Reading a minibinder interface, one mutant at a time

The target is a DUF3291 domain-containing protein from Catenulispora.

Target sequence: MDTPDALLGPFEGFHLAQVNIGRLVAPLGDPAIEDFTKNLSRVNDQGRDMPGFVWLLEGSDPEMGATDIAWPGDPEMFVNLTVWDSVGALRAFAFSGEHRTLLARRKEFFHKLPEAAATMWWVPAGTVPTVQEAHDRLAHFREHGPTPHAFFFQRLFAPEG

Starting binder sequence: MSEKEKYKRQLAQLYIQQKKEGKELSEEVVEEFASLFKKILGKEFEGLVEFVFDNSNGELTAEDIENFIVLMVSTLFDKEELKKYEEEQ

Here is the predicted structure of the unmutated complex.
């Protein structure tokens, strides 16, 4: 019943990329999603301060995160794309503090999607993933479920190379 | 000790006991974990469970549920806390 620490990483030469997408229940600036919008910059700052943080996708206004960056084929889809030195680092951020609270409240801000909205994968250290790569990884995860190419918290994998 | 701290101790004791036994978790044990997680996290627990299940592709297996329990324990306790509880048993 115990996941080996070795699957959490870090793995020499690799970082962990993670994408999550969502369709806001209201336009940016609408009071209905104000708790999401007003906290976006602060939560991103908290992520940047975590041990093991590497990089996050930002649009032209860091206060608004990546809200002006288009998801392939759906310009209204919100995208969050981050890189961490390990699954352990990402997990510590995602399920703690204010991010945990917002994660648990996500249905107040985002529609439920008909398919998986998040996945993670290993990249060579120093790699900055693109939104197109994230799109392709999520498509793989949606089609195949968890594999070493794209997976999620309940089924972890080591890097393949 | 606060009520939340009491439930965290009970959760750690349950987790350590199940880890020592090494068996697949019964439905009863899974429900016991869920009850403790809910007492510790309140409404946030149900939201986190939905997050994991909504992101599932296909059916969740018993293994996926066990891995989720390990995930939640690992985020609620640091390694030193669990080590202390292990030494008490």
């Amino acid at each position: 019943m115990d996941t080996p620490d070795a699957l959490l990483g870090p793995f020499e030469g690799f970082h962990l990329a993670q994408v999550n997408i969502g369709r806001l229940v209201a336009p940016l600036g609408d009071p209905a999603i104000e708790d999401f919008t007003k906290n976006l910059s602060r939560v991103n700052d908290q992520g940047r301060d975590m041990p093991g943080f590497v990089w996050l996708l930002e649009g032209s206004d860091p206060e608004m995160g990546a809200t002006d960056i288009a998801w392939p084929g759906d310009p209204e889809m919100f995208v969050n794309l981050t890189v961490w030195d390990s699954v352990g680092a990402l997990r510590a951020f995602a399920f703690s503090g204010e991010h945990r609270t917002l994660l648990a409240r996500r249905k107040e801000f985002f529609h439920k999607l008909p398919e998986a909205a998040a996945t993670m994968w290993w990249v060579p250290a120093g790699t900055v993933p693109t939104v197109q790569e994230a799109h392709d990884r999520l498509a793989h995860f949606r089609e195949h479920g968890p594999t070493p190419h794209a997976f999620f918290f309940q089924r972890l994998f080591a890097p393949e190379g | 000790m606060s009520e939340k701290e009491k439930y965290k101790r009970q959760l750690a004791q349950l987790y350590i006991q199940q880890k020592k036994e090494g068996k697949e978790l019964s439905e009863e044990v899974v429900e016991e974990f869920a009850s403790l997680f809910k007492k510790i996290l309140g409404k946030e627990f149900e939201g986190l469970v939905e997050f994991v299940f909504d992101n599932s592709n296909g059916e969740l297996t018993a293994e996926d549920i066990e891995n989720f329990i390990v995930l939640m324990v690992s985020t609620l306790f640091d390694k030193e806390e669990l080590k202390k509880y292990e030494e008490e048993q």

All structures and effects here are computed predictions, and none has been confirmed by experiment.

What happens when the starting binder receives Leu25→Tyr, Leu41→Arg and Glu50→Ile?

Result: The mutant is predicted to bind worse, so the starting design remains the running best. Binder Glu50 offers a salt bridge to target Lys107 and a backbone hydrogen bond to Arg106, and uncharged isoleucine keeps neither. Tyr25 gives up leucine's contact with target Met1, while Arg41 puts a positive charge near target Arg100. Any of these could contribute.

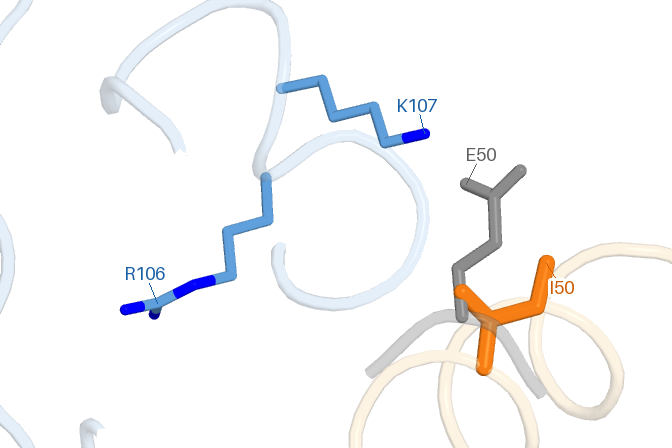
Glu50→Ile beside target Arg106 and Lys107, with the old side chain gray, the new one orange and target residues blue. These views use one predicted model apiece and draw its polar contacts as dashes; the description keeps to bonds found in a majority of the models.

How does the binder fare with Lys19→Arg, Leu71→Arg and Lys79→Leu?

Result: These changes are computed to be unfavorable and are dropped. Leu71, on the binder's fourth helix, rests against target Arg91 and Phe95. Arginine leaves them for Leu156, perhaps because a long cation suits neither an aromatic ring nor another arginine. Binder position 19 also loses its salt bridge to target Asp2, while position 79 has no lasting contact either way.

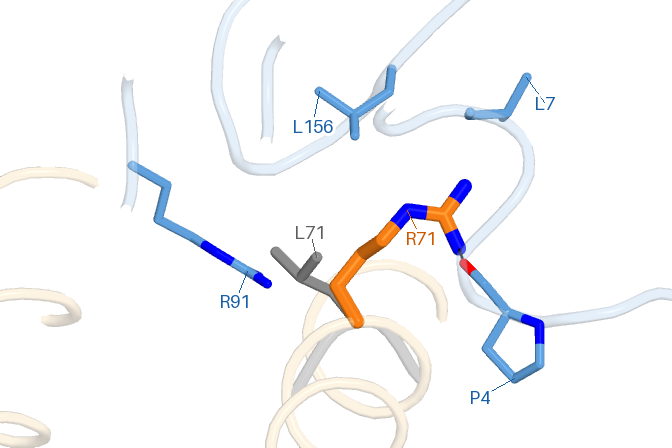
Leu71→Arg among target Pro4, Leu7, Arg91 and Leu156, with the old binder overlaid on the new pose.

What do Asn57→Gln and Glu63→His do?

Result: Predicted binding is about the same, and the running best stands. In a binder loop, the longer Gln57 keeps asparagine's hydrogen bond to the backbone of target Arg142 and also reaches Ala116 and Phe141. Binder position 63 loses only a glancing contact with target Arg155. Touching more of the target does not necessarily bring a predicted gain.

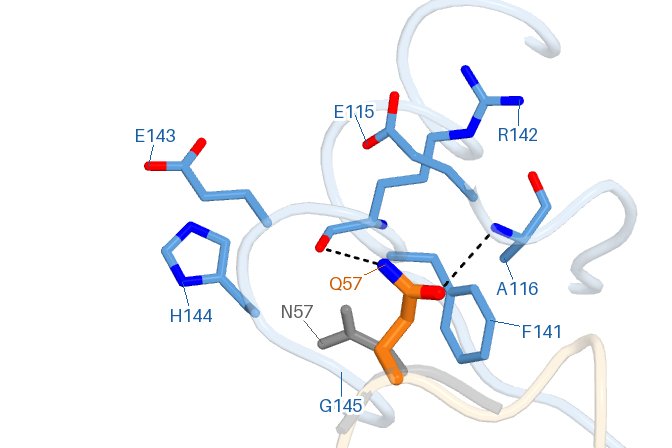
Asn57→Gln near target Ala116, Phe141, Arg142 and Gly145.

What follows from Leu41→Phe together with Asn55→Gly?

Result: The pair is computed to be roughly neutral and is not kept. Binder Asn55 hydrogen-bonds to the backbone of target Ala117 and Ala118, which glycine no longer does. However, binder Phe41 now leans on target Arg100, and binder Asp54 picks up a bond to the Ala117 backbone. These may compensate.

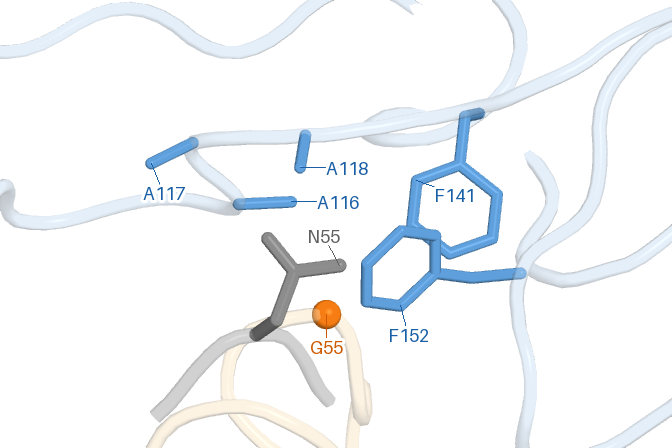
Asn55→Gly beside target Ala116, Ala117, Ala118 and Phe152.

How does the binder respond to Tyr15→Phe, Leu48→Ala and Leu71→Ile?

Result: Predicted binding hardly moves, so the running best is unchanged. Binder Phe15 still meets target Met1. On the third helix, Ala48 keeps target Phe95 but loses leucine's reach to Arg100, Leu103 and Ala104. Binder Ile71 stays nonpolar, holds target Arg91 and Phe95, and adds Phe153, possibly offsetting that lost packing.

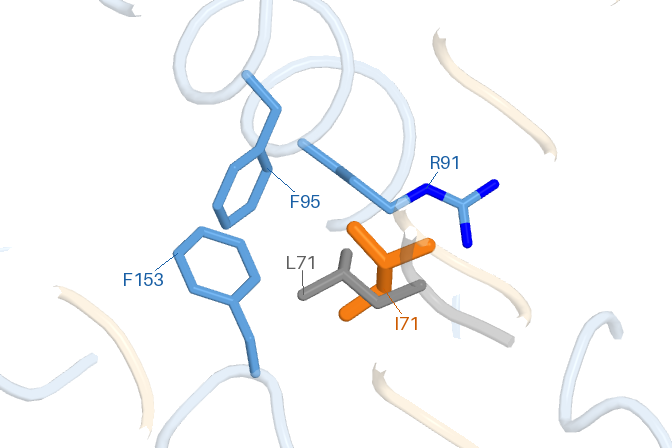
Leu71→Ile against target Arg91, Phe95 and Phe153.

What is the effect of Glu44→Asp, Phe51→Met and Lys79→Arg?

Result: There is no clear predicted gain or loss, and the mutant is set aside. Binder Asp44 keeps the salt bridge to target Arg100, though the shorter acid loses Thr101 and Ala104. Flexible, nonpolar Met51 covers target Phe95, Leu103 and Phe152 as phenylalanine does, but misses Arg106. Binder Arg79 only grazes target Asp5. The main chemistry survives, which may explain the tie.

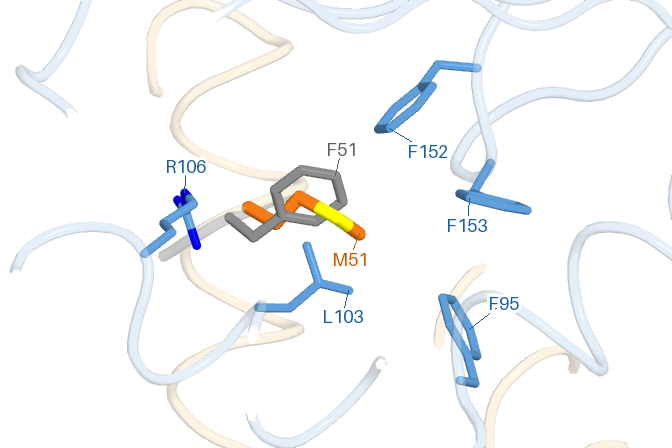
Phe51→Met among target Phe95, Leu103, Arg106, Phe152 and Phe153.

What does Glu44→Tyr do on its own?

Result: The mutant is predicted to bind about as well as the running best, which stays. Binder Tyr44 gives up the salt bridge to target Arg100 and the hydrogen bond to Thr101, and instead lies against Thr101 and Ala104. The charge therefore seems dispensable, at least when a large ring supplies packing.

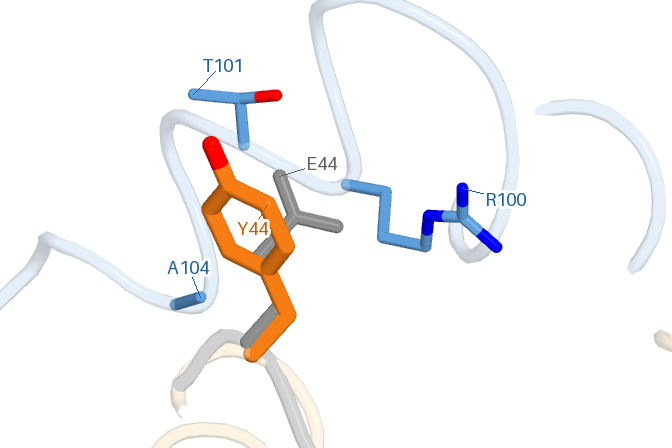
Glu44→Tyr beside target Arg100, Thr101 and Ala104.

Where do Gln18→Asn, Val52→Asn and Leu71→Ser lead?

Result: They are predicted to impair binding and are discarded. Binder Ser71 still touches target Arg91 and Phe95, but a small hydroxyl side chain probably covers that ring poorly. Binder Asn52 gains a backbone hydrogen bond with target Gln154, and position 18 only brushes target Met1 before and after. The contacts alone do not identify the cause.

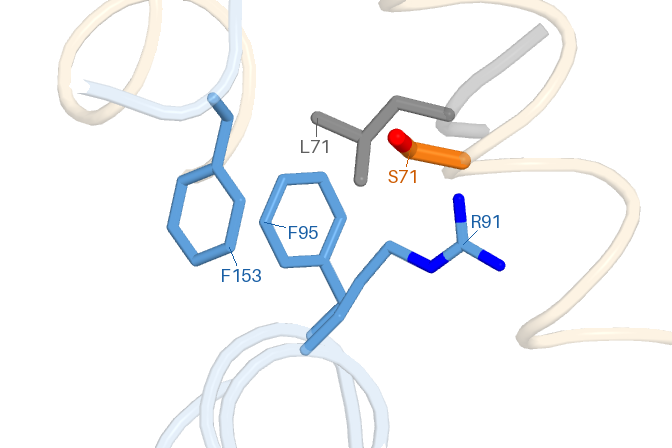
Leu71→Ser near target Arg91, Phe95 and Phe153.

What comes of combining Asn57→Glu with Leu76→Phe?

Result: The computed effect is neutral, and neither change is retained. Binder Glu57 trades a hydrogen bond to the backbone of target Arg142 for one to Ala116, without forming a salt bridge. Binder position 76 loses a marginal contact with target Arg100. Loop position 57 appears to accept several polar side chains.

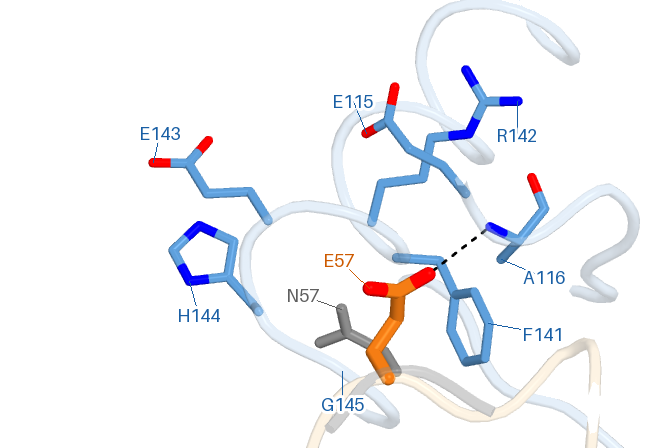
Asn57→Glu near target Ala116, Phe141, Arg142 and Gly145.

How do Leu71→Glu and Met72→Val play out?

Result: This mutant is a predicted loss, leaving the running best in place. Binder Glu71 forms a salt bridge with target Arg91 but abandons Phe95, and Val72 loses methionine's light touch on the same ring. A new charge pair apparently cannot make up for the lost nonpolar contact, although the two changes cannot be separated.

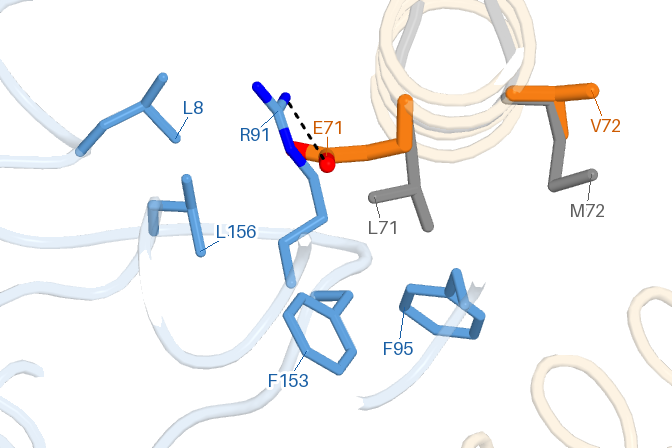
Leu71→Glu and Met72→Val near target Arg91, Phe95 and Phe153.

What happens with Phe51→Tyr, Asp64→Glu and Ser74→His?

Result: The mutant is predicted to bind better and becomes the running best, with all three changes. Binder Tyr51 keeps an aromatic ring against target Phe95, Leu103 and Phe152, and exchanges Arg106 for Phe153. Binder Glu64 stays on target Gln154 but loses the salt bridge to Arg155, while His74, like serine, only skims target Arg91. A better fit among the aromatic residues is plausible, but no change is tested alone.

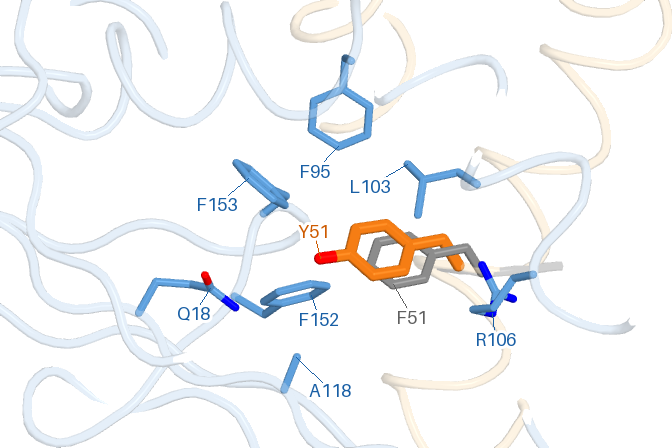
Phe51→Tyr among target Phe95, Leu103, Arg106, Phe152 and Phe153.

On this new background, what do Ser56→His and Thr75→Trp do?

Result: Predicted binding is essentially level, so neither is carried forward. Binder Trp75 extends threonine's contact with target Phe95 to Arg91 and Arg100, as a broad ring can. Meanwhile, binder His56 loses serine's hydrogen bond to target Gln154. The effects may cancel, or both may be small.

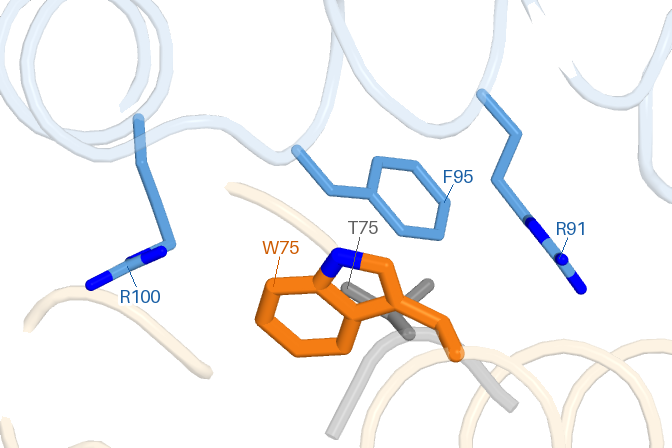
Thr75→Trp against target Arg91, Phe95 and Arg100.

What is the effect of Asn67→Thr alone?

Result: It is predicted to improve binding and joins the running best. On the binder's fourth helix, Asn67 hydrogen-bonds to the backbone of target Gln154. Threonine gives up that bond and packs against Gln154 and Pro4, which its methyl-bearing branch may suit. Elsewhere, binder Glu50 gains a salt bridge to target Arg106, and binder Thr75 a hydrogen bond to target Arg91. The credit belongs to this change, though it may act partly by reseating the binder.

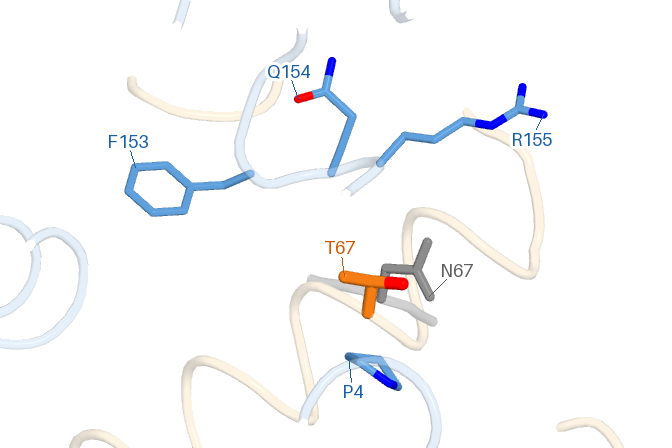
Asn67→Thr beside target Pro4, Phe153, Gln154 and Arg155.

How does the running best take Glu44→Ala, Gly47→Leu and Phe53→Tyr?

Result: The combination is computed to be unfavorable and is dropped. Binder Ala44 still touches target Arg100 but loses the salt bridge and its hold on Thr101, with little bulk to offer in exchange, unlike the earlier tyrosine. Binder Leu47 presses on target Ala104, where glycine leaves room, and Tyr53 loses a faint contact with target Gln154. Binder Val52 also slips off target Phe95 and Phe153, so crowding may shift the helix.

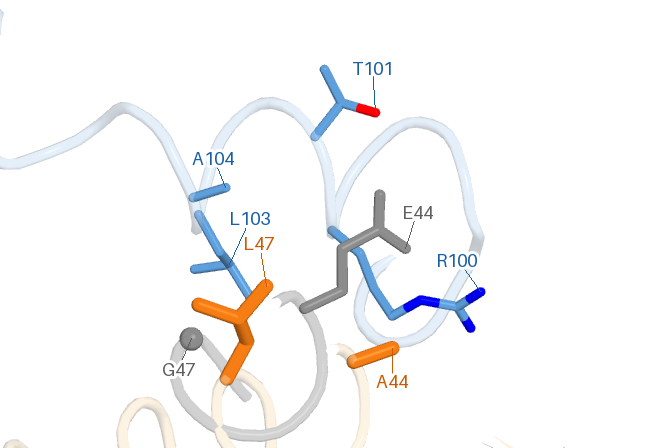
Glu44→Ala and Gly47→Leu facing target Arg100, Thr101, Leu103 and Ala104.

What results from Phe53→Val and Leu71→Val?

Result: The pair is a predicted gain and enters the running best. Binder Val71 remains on target Arg91 and Phe95 while releasing Phe153, and Val53 drops a slight contact with target Gln154. Binder Lys19 gains a salt bridge to target Asp5, and binder Gly47 recovers a backbone hydrogen bond to target Arg106, although binder Glu50 loses its bridge to that arginine. Smaller side chains may let the helices settle differently, but neither change can claim the credit.

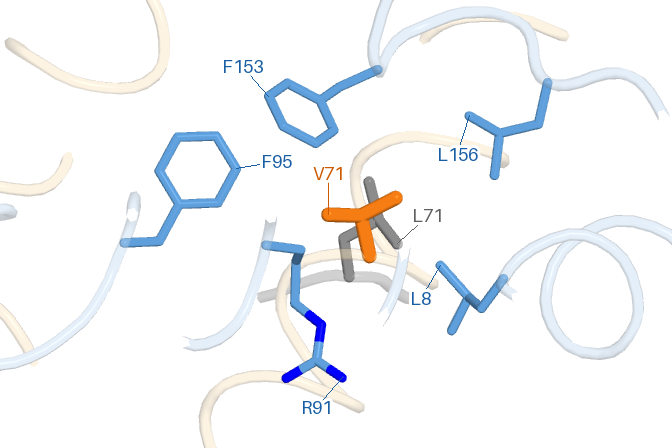
Leu71→Val near target Arg91, Phe95 and Phe153.

This last mutant is the best overall, with a confidently modelled interface, and is predicted to bind far better than the start. It carries Phe51→Tyr, Phe53→Val, Asp64→Glu, Asn67→Thr, Leu71→Val and Ser74→His.

Final binder sequence: MSEKEKYKRQLAQLYIQQKKEGKELSEEVVEEFASLFKKILGKEFEGLVEYVVDNSNGELTAEEIETFIVVMVHTLFDKEELKKYEEEQ

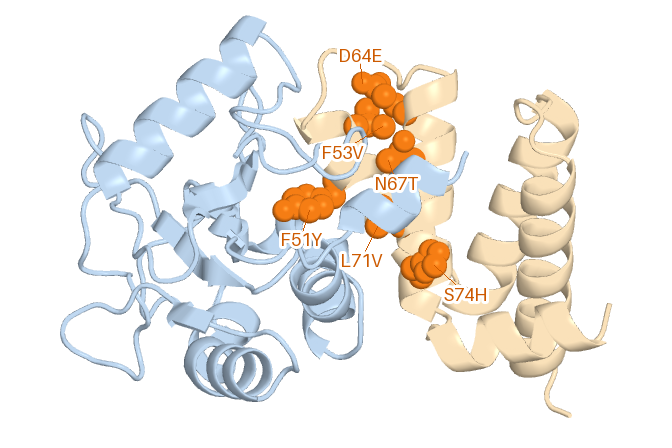
The final complex, with the target pale blue, the binder pale orange and side chains that differ from the start as orange spheres.

The predictions favor a binder whose third and fourth helices cover target Phe95 and its neighbors Leu103 and Phe152. Binder Leu48, Tyr51, Phe68, Val71, Met72 and Thr75 supply that cover. Position 51 suits an aromatic ring, with methionine apparently tolerated, and position 71 suits a branched nonpolar side chain. At position 67, beside target Gln154, threonine is favored over asparagine, the only improvement traced to a single change.

Around this core, the favored design sets binder Glu44, Glu50 and Asp54 against target Arg100, Lys107 and Arg106, and binder Asn55 against the backbone of target Ala117 and Ala118. Positions 44, 55 and 57 show some latitude. The predictions argue against charged or small polar residues at 71, against isoleucine at 50, and against pairing alanine at 44 with leucine at 47, though each warning comes from mutants with other changes as well.